The target is the abortive infection protein AbiEi from Bifidobacterium longum.

Target sequence: MRKVADNRFAIGLASAITMFGHTVRVYDLERTICDLFRSRSTVDPQDLQSAFQNYMRSAHTDLVKLMNYAHEFRLVNVMRPYLEAVMPA

Starting minibinder: MRRYSREEARRIVREAIREAQEAYRRGELSFNAGLQAYLIKRLGEDYWEVVYRVASDQLASFGPGGLDPEEPSEEAVDRFAENLYRAIEEARRR

In silico complex, binder last:
């Protein structure tokens, strides 16, 4: 059985302006994090952890948005240990 | 899931805000990330049950929108605490 995921393709899709004023489509940081977790079997675990920690320190984090995307991709359980690992004592 | 009163939700939110402000000022986490991290710490599994059970559009009301990391207004804190209370009650019904 083949599943079509057309409604999920656009999750996190945004626009950015090039230095010459052109509009291009890019995924936001939260979608990029989800895509890394979706392909985690092909990513060095240390690199996955580092990307997540860097995201958590970014001035532009939106964890609620991240959780919404993770929910749509069924990644909440996968991401949960990473979130708990960066929590202050 | 345990039951939380509105008063308890307000207290949890105020503590989490204070802790998030401290982490933000130390440069350890953004305010948004810190607020959620400290809510996870204080609510434990109940936080995750909300994430699992509450619809994504309702979960968006968990965001720190309107909370000034330097000096959040009482109205914004009360609104956030009510949103947390309602999300927990919604999760309990499911």
């Amino acid at each position: 059985m083949r599943k079509v995921a057309d409604n999920r393709f656009a999750i996190g899709l945004a626009s950015a302006i090039t230095m010459f004023g052109h509009t291009v489509r890019v995924y936001d940081l939260e979608r990029t994090i989800c895509d890394l977790f979706r392909s985690r079997s092909t990513v060095d675990p240390q690199d996955l952890q580092s990307a997540f920690q860097n995201y958590m320190r970014s001035a532009h984090t939106d964890l609620v948005k991240l959780m919404n995307y993770a929910h749509e991709f069924r990644l909440v359980n996968v991401m949960r240990p990473y979130l708990e690992a960066v929590m202050p004592a | 899931m345990r039951r939380y009163s509105r008063e308890e939700a307000r207290r949890i939110v105020r503590e989490a805000i204070r802790e998030a402000q401290e982490a933000y000022r130390r440069g350890e986490l953004s305010f948004n990330a810190g607020l959620q991290a400290y809510l996870i710490k204080r609510l434990g599994e109940d936080y995750w049950e909300v994430v699992y059970r509450v619809a994504s559009d309702q979960l968006a009301s968990f965001g720190p929108g309107g909370l000034d990391p330097e000096e959040p207004s009482e109205e914004a804190v009360d609104r956030f605490a009510e949103n947390l209370y309602r999300a927990i009650e919604e999760a309990r019904r499911r």

Every structure and outcome here comes from computation, not from an experiment.

## Mutant 1: Q to M at position 36

This variant is predicted to lose much of its affinity for the target. In the parent, here the starting design, Q36 in helix 2 rests against target L63. With methionine, no reliable bound arrangement emerges. A greasy side chain might seem a natural partner for leucine, so the glutamine's amide or its shape may matter in a way this contact does not reveal.

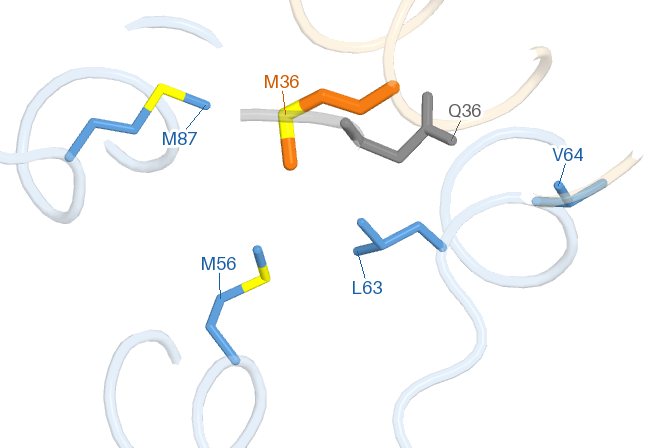
Q to M at position 36 near target M56, L63, V64 and M87, with the old side chain gray, the new one orange and target residues blue. Each close-up shows one of several predicted models, with close polar atoms joined by dashes; the discussion ignores those that don't recur across predictions.

## Mutant 2: L to R at position 29

When it comes to this swap, predicted binding stays about where it was. Binder L29, in a loop, lies against target M56 and P88, which arginine only grazes. Binder A37 picks up target M87, while N32 loses its hydrogen bond to the target's L63 backbone and Y38 leaves target P88. The changes may roughly cancel, and the parent stays.

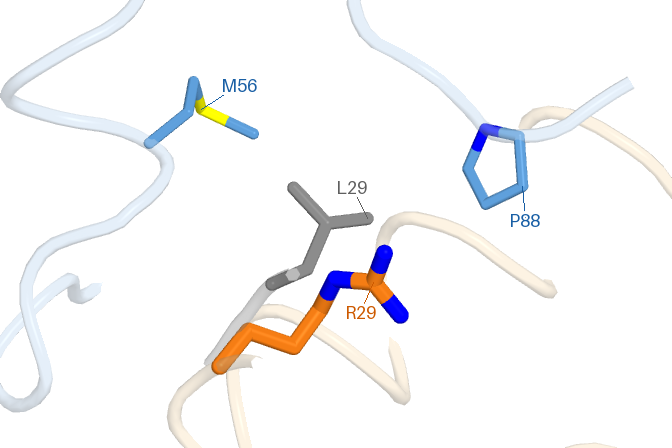
L to R at position 29, with target M56 and P88.

## Mutant 3: N to F at position 32

Should this swap be made, recognition of the target is expected to deteriorate sharply. Binder N32, in helix 2, touches target D62 and hydrogen-bonds to the backbone of L63. The mutant cannot be placed on the target with confidence. Phenylalanine has no side-chain group to make that bond, and its ring may crowd the target's loop.

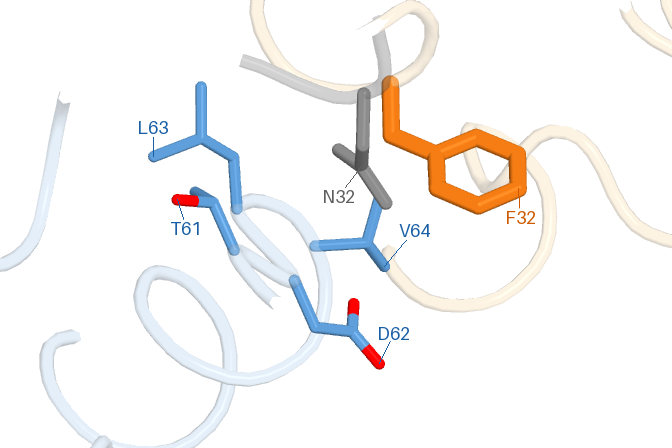
N to F at position 32, with target T61, D62, L63 and V64.

## Mutant 4: N to W at position 32

Tryptophan here is a probable severe impairment to predicted binding. The parent's contacts with target D62 and L63 again give way to an uncertain complex. Tryptophan can donate a hydrogen bond, but from a large, rigid ring that probably cannot reach the backbone as asparagine does.

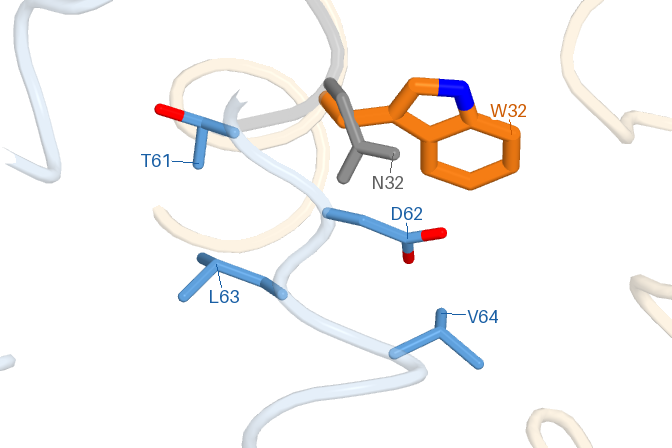
N to W at position 32, with target T61, D62, L63 and V64.

## Mutant 5: Y to W at position 47

This swap helps predicted binding. Binder Y47, in helix 3, has no consistent contact with the target, whereas W47 reaches target M67. The broader ring plausibly covers hydrophobic surface that tyrosine leaves unused.

The rest of the interface shifts too. Binder S30 gains a hydrogen bond to the target's S58 backbone, Q36 meets target V64, and A37 meets target M87. Hydrogen bonds from binder N32 to target L63 and from binder W48 to target E84 disappear, as does the packing of binder Y52 against target N77. This mutant becomes the parent.

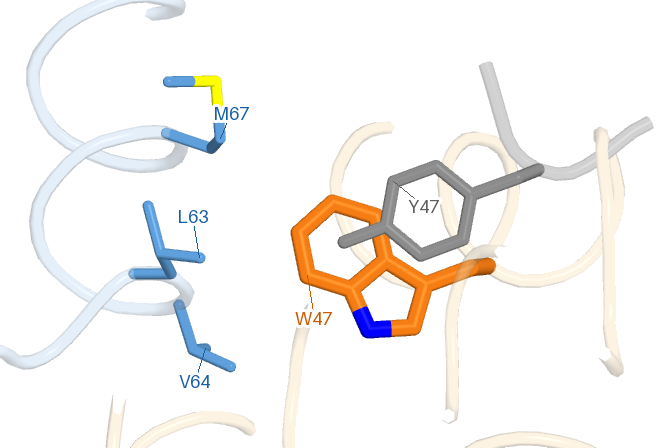
Y to W at position 47, with target L63, V64 and M67.

## Mutant 6: Y to D at position 38

If tested, this mutant should come out far behind the parent in predicted binding. Binder Y38, in helix 2, leans on target P88, a favorable pairing of an aromatic ring with proline. Aspartate yields no convincing complex, probably because a short, charged side chain cannot replace that flat surface.

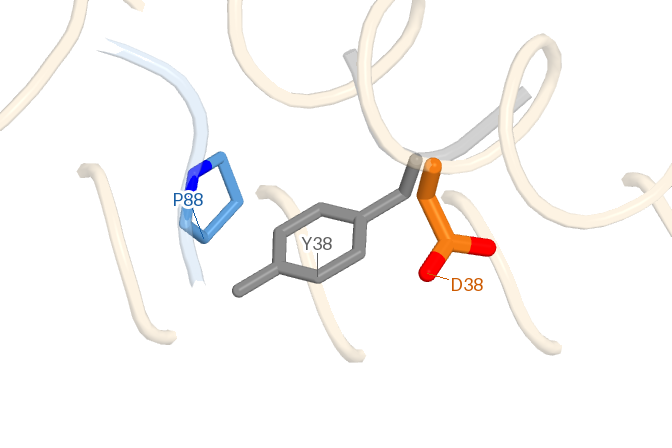
Y to D at position 38, with the variant laid onto the earlier design's pose beside target P88.

## Mutant 7: L to V at position 59

The valine variant is expected to lose affinity. Binder L59, in helix 4, reaches target V64 and N68, but V59 keeps no regular contact. Binder A37 also loses target P88, and binder P64 loses target D62. Valine is still hydrophobic but seems too short to bridge the gap, so leucine stays.

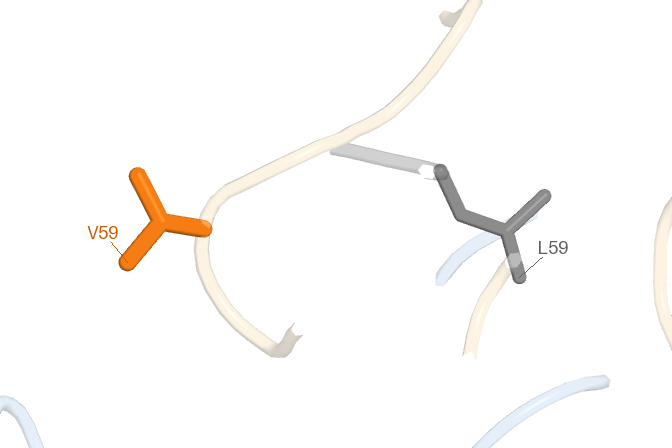
L to V at position 59, with the old binder laid onto the new pose and no target residue near enough to draw.

## Mutant 8: N to P at position 32

With proline here, modelled binding gets much worse. In the current parent, binder N32 sits against target T61 and hydrogen-bonds to its backbone. The mutant finds no dependable placement. Proline may disturb helix 2, but the simpler inference is shared with phenylalanine and tryptophan: none supplies a compact polar group for the target's backbone.

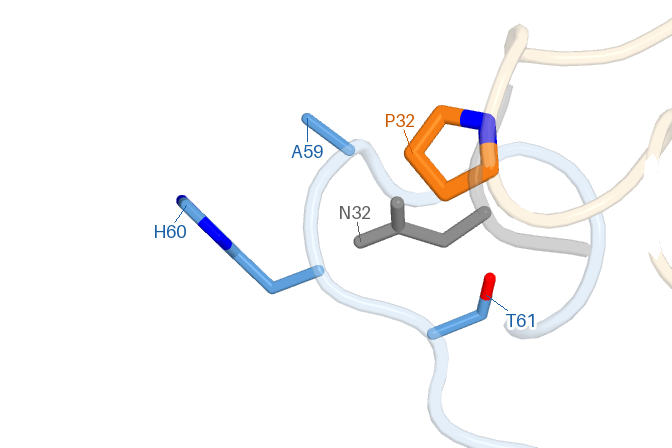
N to P at position 32, with target A59, H60 and T61.

## Mutant 9: Y to E at position 52

Should glutamate go in, recognition of the target is predicted to deteriorate. Binder Y52, in helix 3, covers target V76, while E52 only brushes H71 and V76. Contacts from binder A37 to target P88 and from binder P64 to target D62 also go. Target R80 is nearby, but no salt bridge to E52 appears. The site seems to prefer a ring to a negative charge.

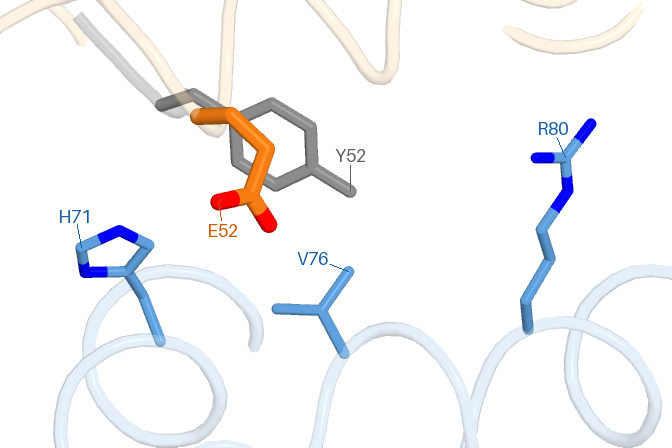
Y to E at position 52, with target H71, V76 and R80.

## Mutant 10: Y to F at position 52

Phenylalanine here is a probable improvement in predicted binding. Where binder Y52 contacts only target V76, F52 nestles against M67, H71 and V76. Binder V51 trades target M67 for V64, while A37 loses target P88 and L59 loses target N68. Dropping the hydroxyl may let the ring settle into a largely nonpolar patch, which also fits the result with glutamate. The new parent carries W47 and F52.

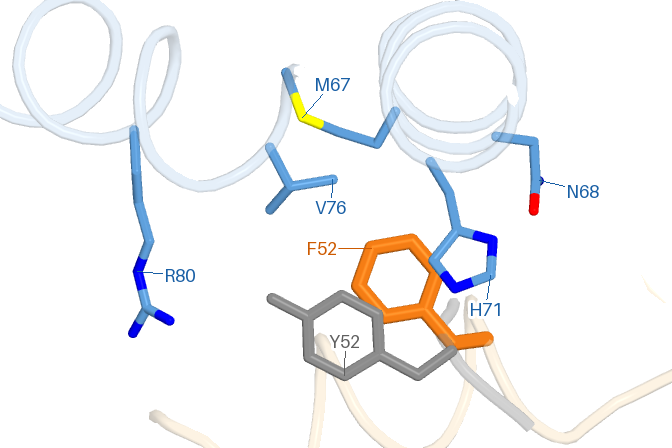
Y to F at position 52, with target M67, N68, H71, V76 and R80.

## Mutant 11: V to W at position 51

This swap badly hurts predicted binding. Binder V51, in helix 3, touches target V64, and with tryptophan the model cannot settle on a bound structure. Position 51 lies one helical turn from binder W47 and W48, and there is probably no room for another large ring.

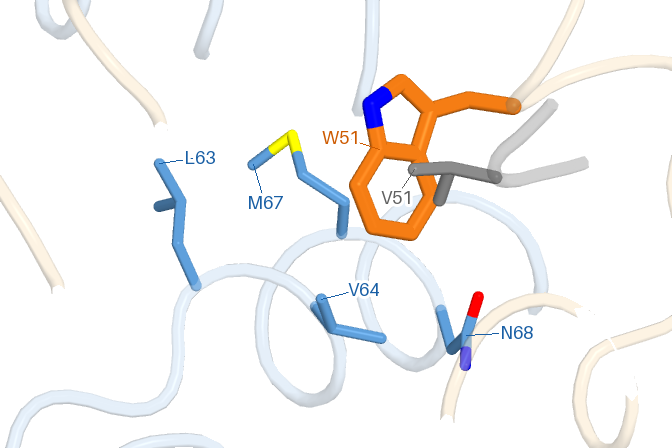
V to W at position 51, with target L63, V64, M67 and N68.

## Mutant 12: S to Y at position 30

In predicted binding, this mutant should come out behind the parent. Binder S30, in the loop before helix 2, hydrogen-bonds to the backbones of target M56 and S58, makes a backbone-to-backbone bond with M56, and touches R57. Tyrosine lies along target R57, S58 and A59 but keeps none of these bonds. Binder V51 gains target M67 as F52 loses it. The added ring apparently cannot repay the lost hydrogen bonds, and serine stays.

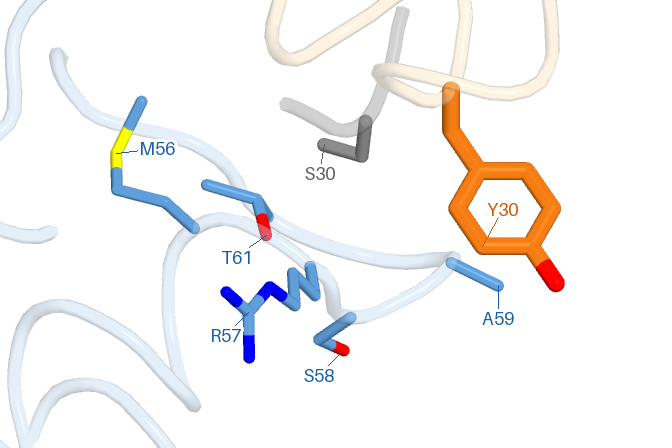
S to Y at position 30, with target M56, R57, S58, A59 and T61.

## Mutant 13: L to V at position 29

This variant is predicted to gain affinity. In the current parent, binder L29 contacts only target M56, whereas V29 fits against both M56 and P88. Binder A37 regains target P88, Y38 hydrogen-bonds to the target's A89 backbone, and W47 adds target V64. Binder V51 loses target V64, and F52 loses target M67.

Arginine's neutral result suggests that leucine's own contacts count for little. The compact valine may instead let the neighboring residues seat better against the target's C-terminus. V29 joins W47 and F52 in the parent.

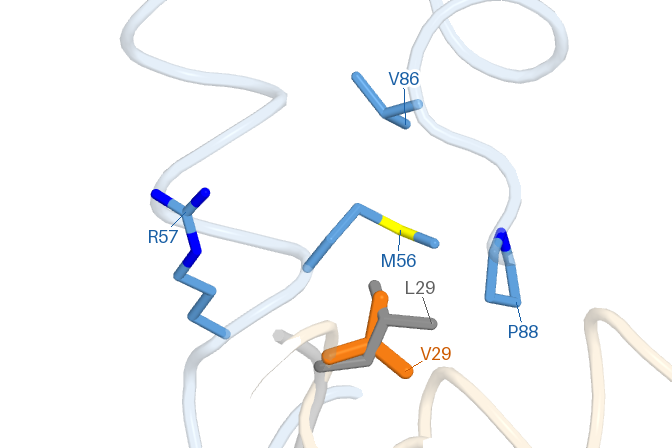
L to V at position 29, with target M56, R57, V86 and P88.

## Mutant 14: A to I at position 37

When it comes to isoleucine, predicted binding gets far worse. Binder A37, in helix 2, tucks its methyl group against target M87 and P88. The mutant has no trustworthy binding mode. Alanine can make these contacts only at close range, so a branched side chain probably forces the surfaces apart.

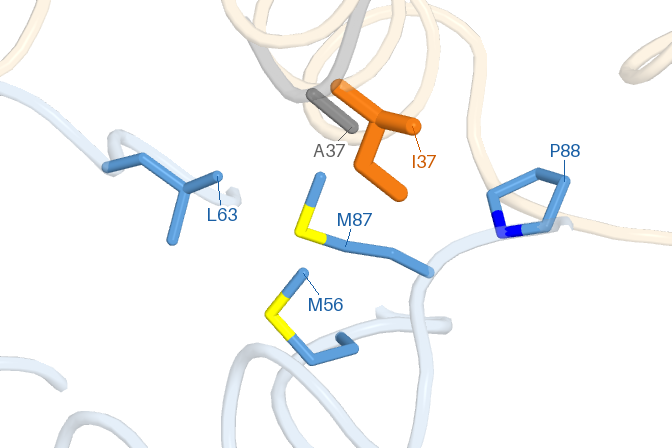
A to I at position 37, with target M56, L63, M87 and P88.

## Mutant 15: V to Y at position 51

With this swap, recognition of the target is expected to deteriorate greatly. Binder V51 now contacts target M67 and N68, and Y51 contacts V64 and M67. Binder A23 gains target M87 and I40 gains target L83. However, binder V29 loses target P88, S30 loses target R57, and N32 loses its hydrogen bond to the target's A59 backbone. As with tryptophan, bulk is the likely problem, here seemingly shifting the binder and loosening a distant part of the interface.

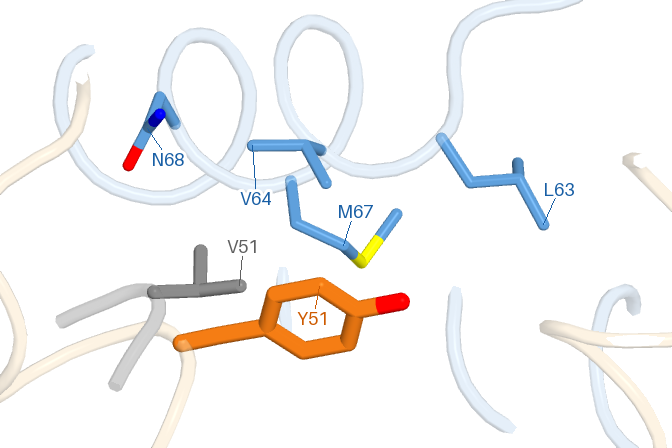
V to Y at position 51, with target L63, V64, M67 and N68.

## Mutant 16: W to A at position 48

Alanine here is a probable major impairment to predicted binding. Binder W48, in helix 3, spans target M67, V76, R80 and L83. Without the ring, no credible complex is found. Tryptophan likely acts as an anchor, filling a broad, mostly hydrophobic site that a methyl group would leave empty.

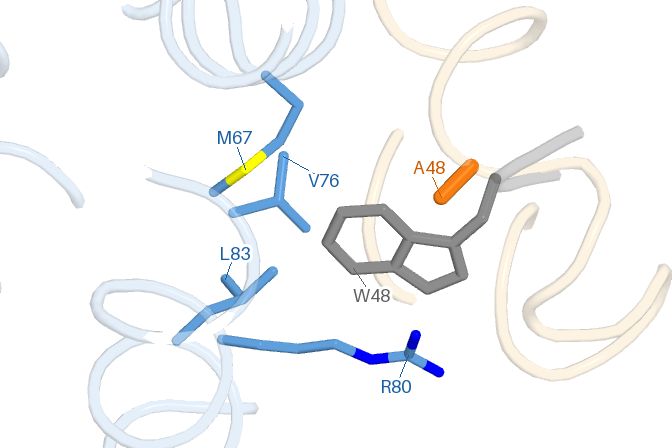
W to A at position 48, with the variant laid onto the earlier design's pose beside target M67, V76, R80 and L83.

## Mutant 17: Q to K at position 36

This swap greatly hurts predicted binding. Binder Q36 lies against target L63 and V64, and lysine leaves the binder's placement unresolved. Burying a charge there would be costly, but uncharged methionine fails as well. Glutamine's neutral amide or its shape may be the common requirement, though the contacts do not establish why.

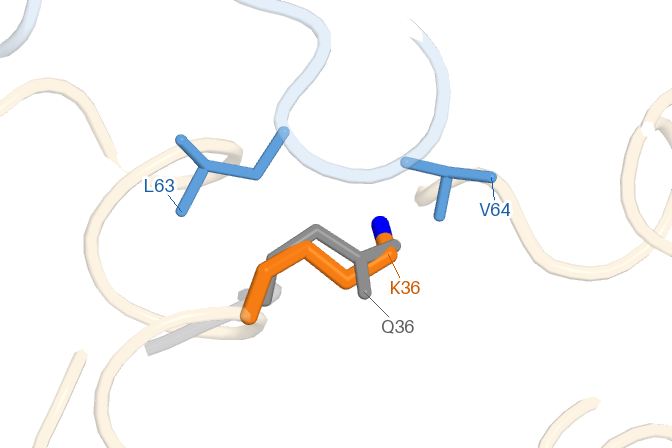
Q to K at position 36, with target L63 and V64.

## The final design

The best design is mutant 13, which carries L to V at position 29, Y to W at position 47 and Y to F at position 52. Its predicted binding is far better than that of the starting design, and its interface is modelled with confidence.

Final sequence: MRRYSREEARRIVREAIREAQEAYRRGEVSFNAGLQAYLIKRLGEDWWEVVFRVASDQLASFGPGGLDPEEPSEEAVDRFAENLYRAIEEARRR

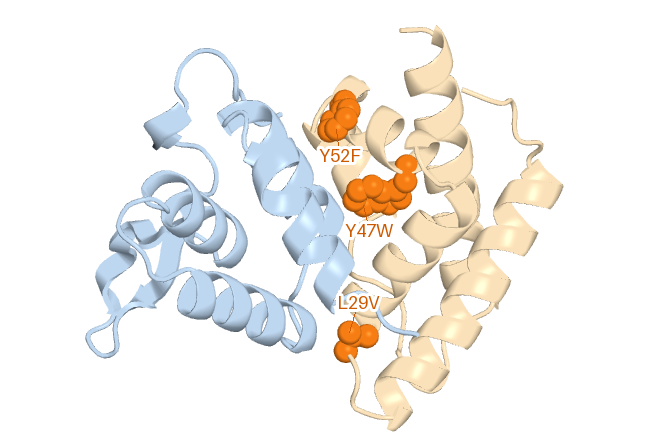
The whole final complex, with the target pale blue, the binder pale orange and the side chains that differ from the start as orange spheres.

## What this target wants

The predictions favor aromatic side chains from helix 3 over the target's hydrophobic helical surface. Binder W48 covers target M67, V76, R80 and L83, W47 covers L63, V64 and M67, and F52 meets H71 and V76. Among these rings, binder position 51 does best as the small valine, while position 59 needs leucine's reach to target V64 and N68. Binder E45 forms a salt bridge with target R80 in both the starting and final designs, although no swap tests it.

Around target M56, M87 and P88, the predictions favor compact nonpolar residues at binder positions 29 and 37, with a ring at 38 against the proline. The backbone of the target's stretch from M56 to T61 calls for small hydrogen-bonding partners, supplied by binder S30 and N32. Glutamine is preferred at binder position 36 over both alternatives tried.

The changes to avoid, by these predictions, are extra bulk at binder positions 30, 32, 37 and 51, proline at 32, methionine or lysine at 36, acidic residues in place of the rings at 38 and 52, and shorter side chains at 48 and 59.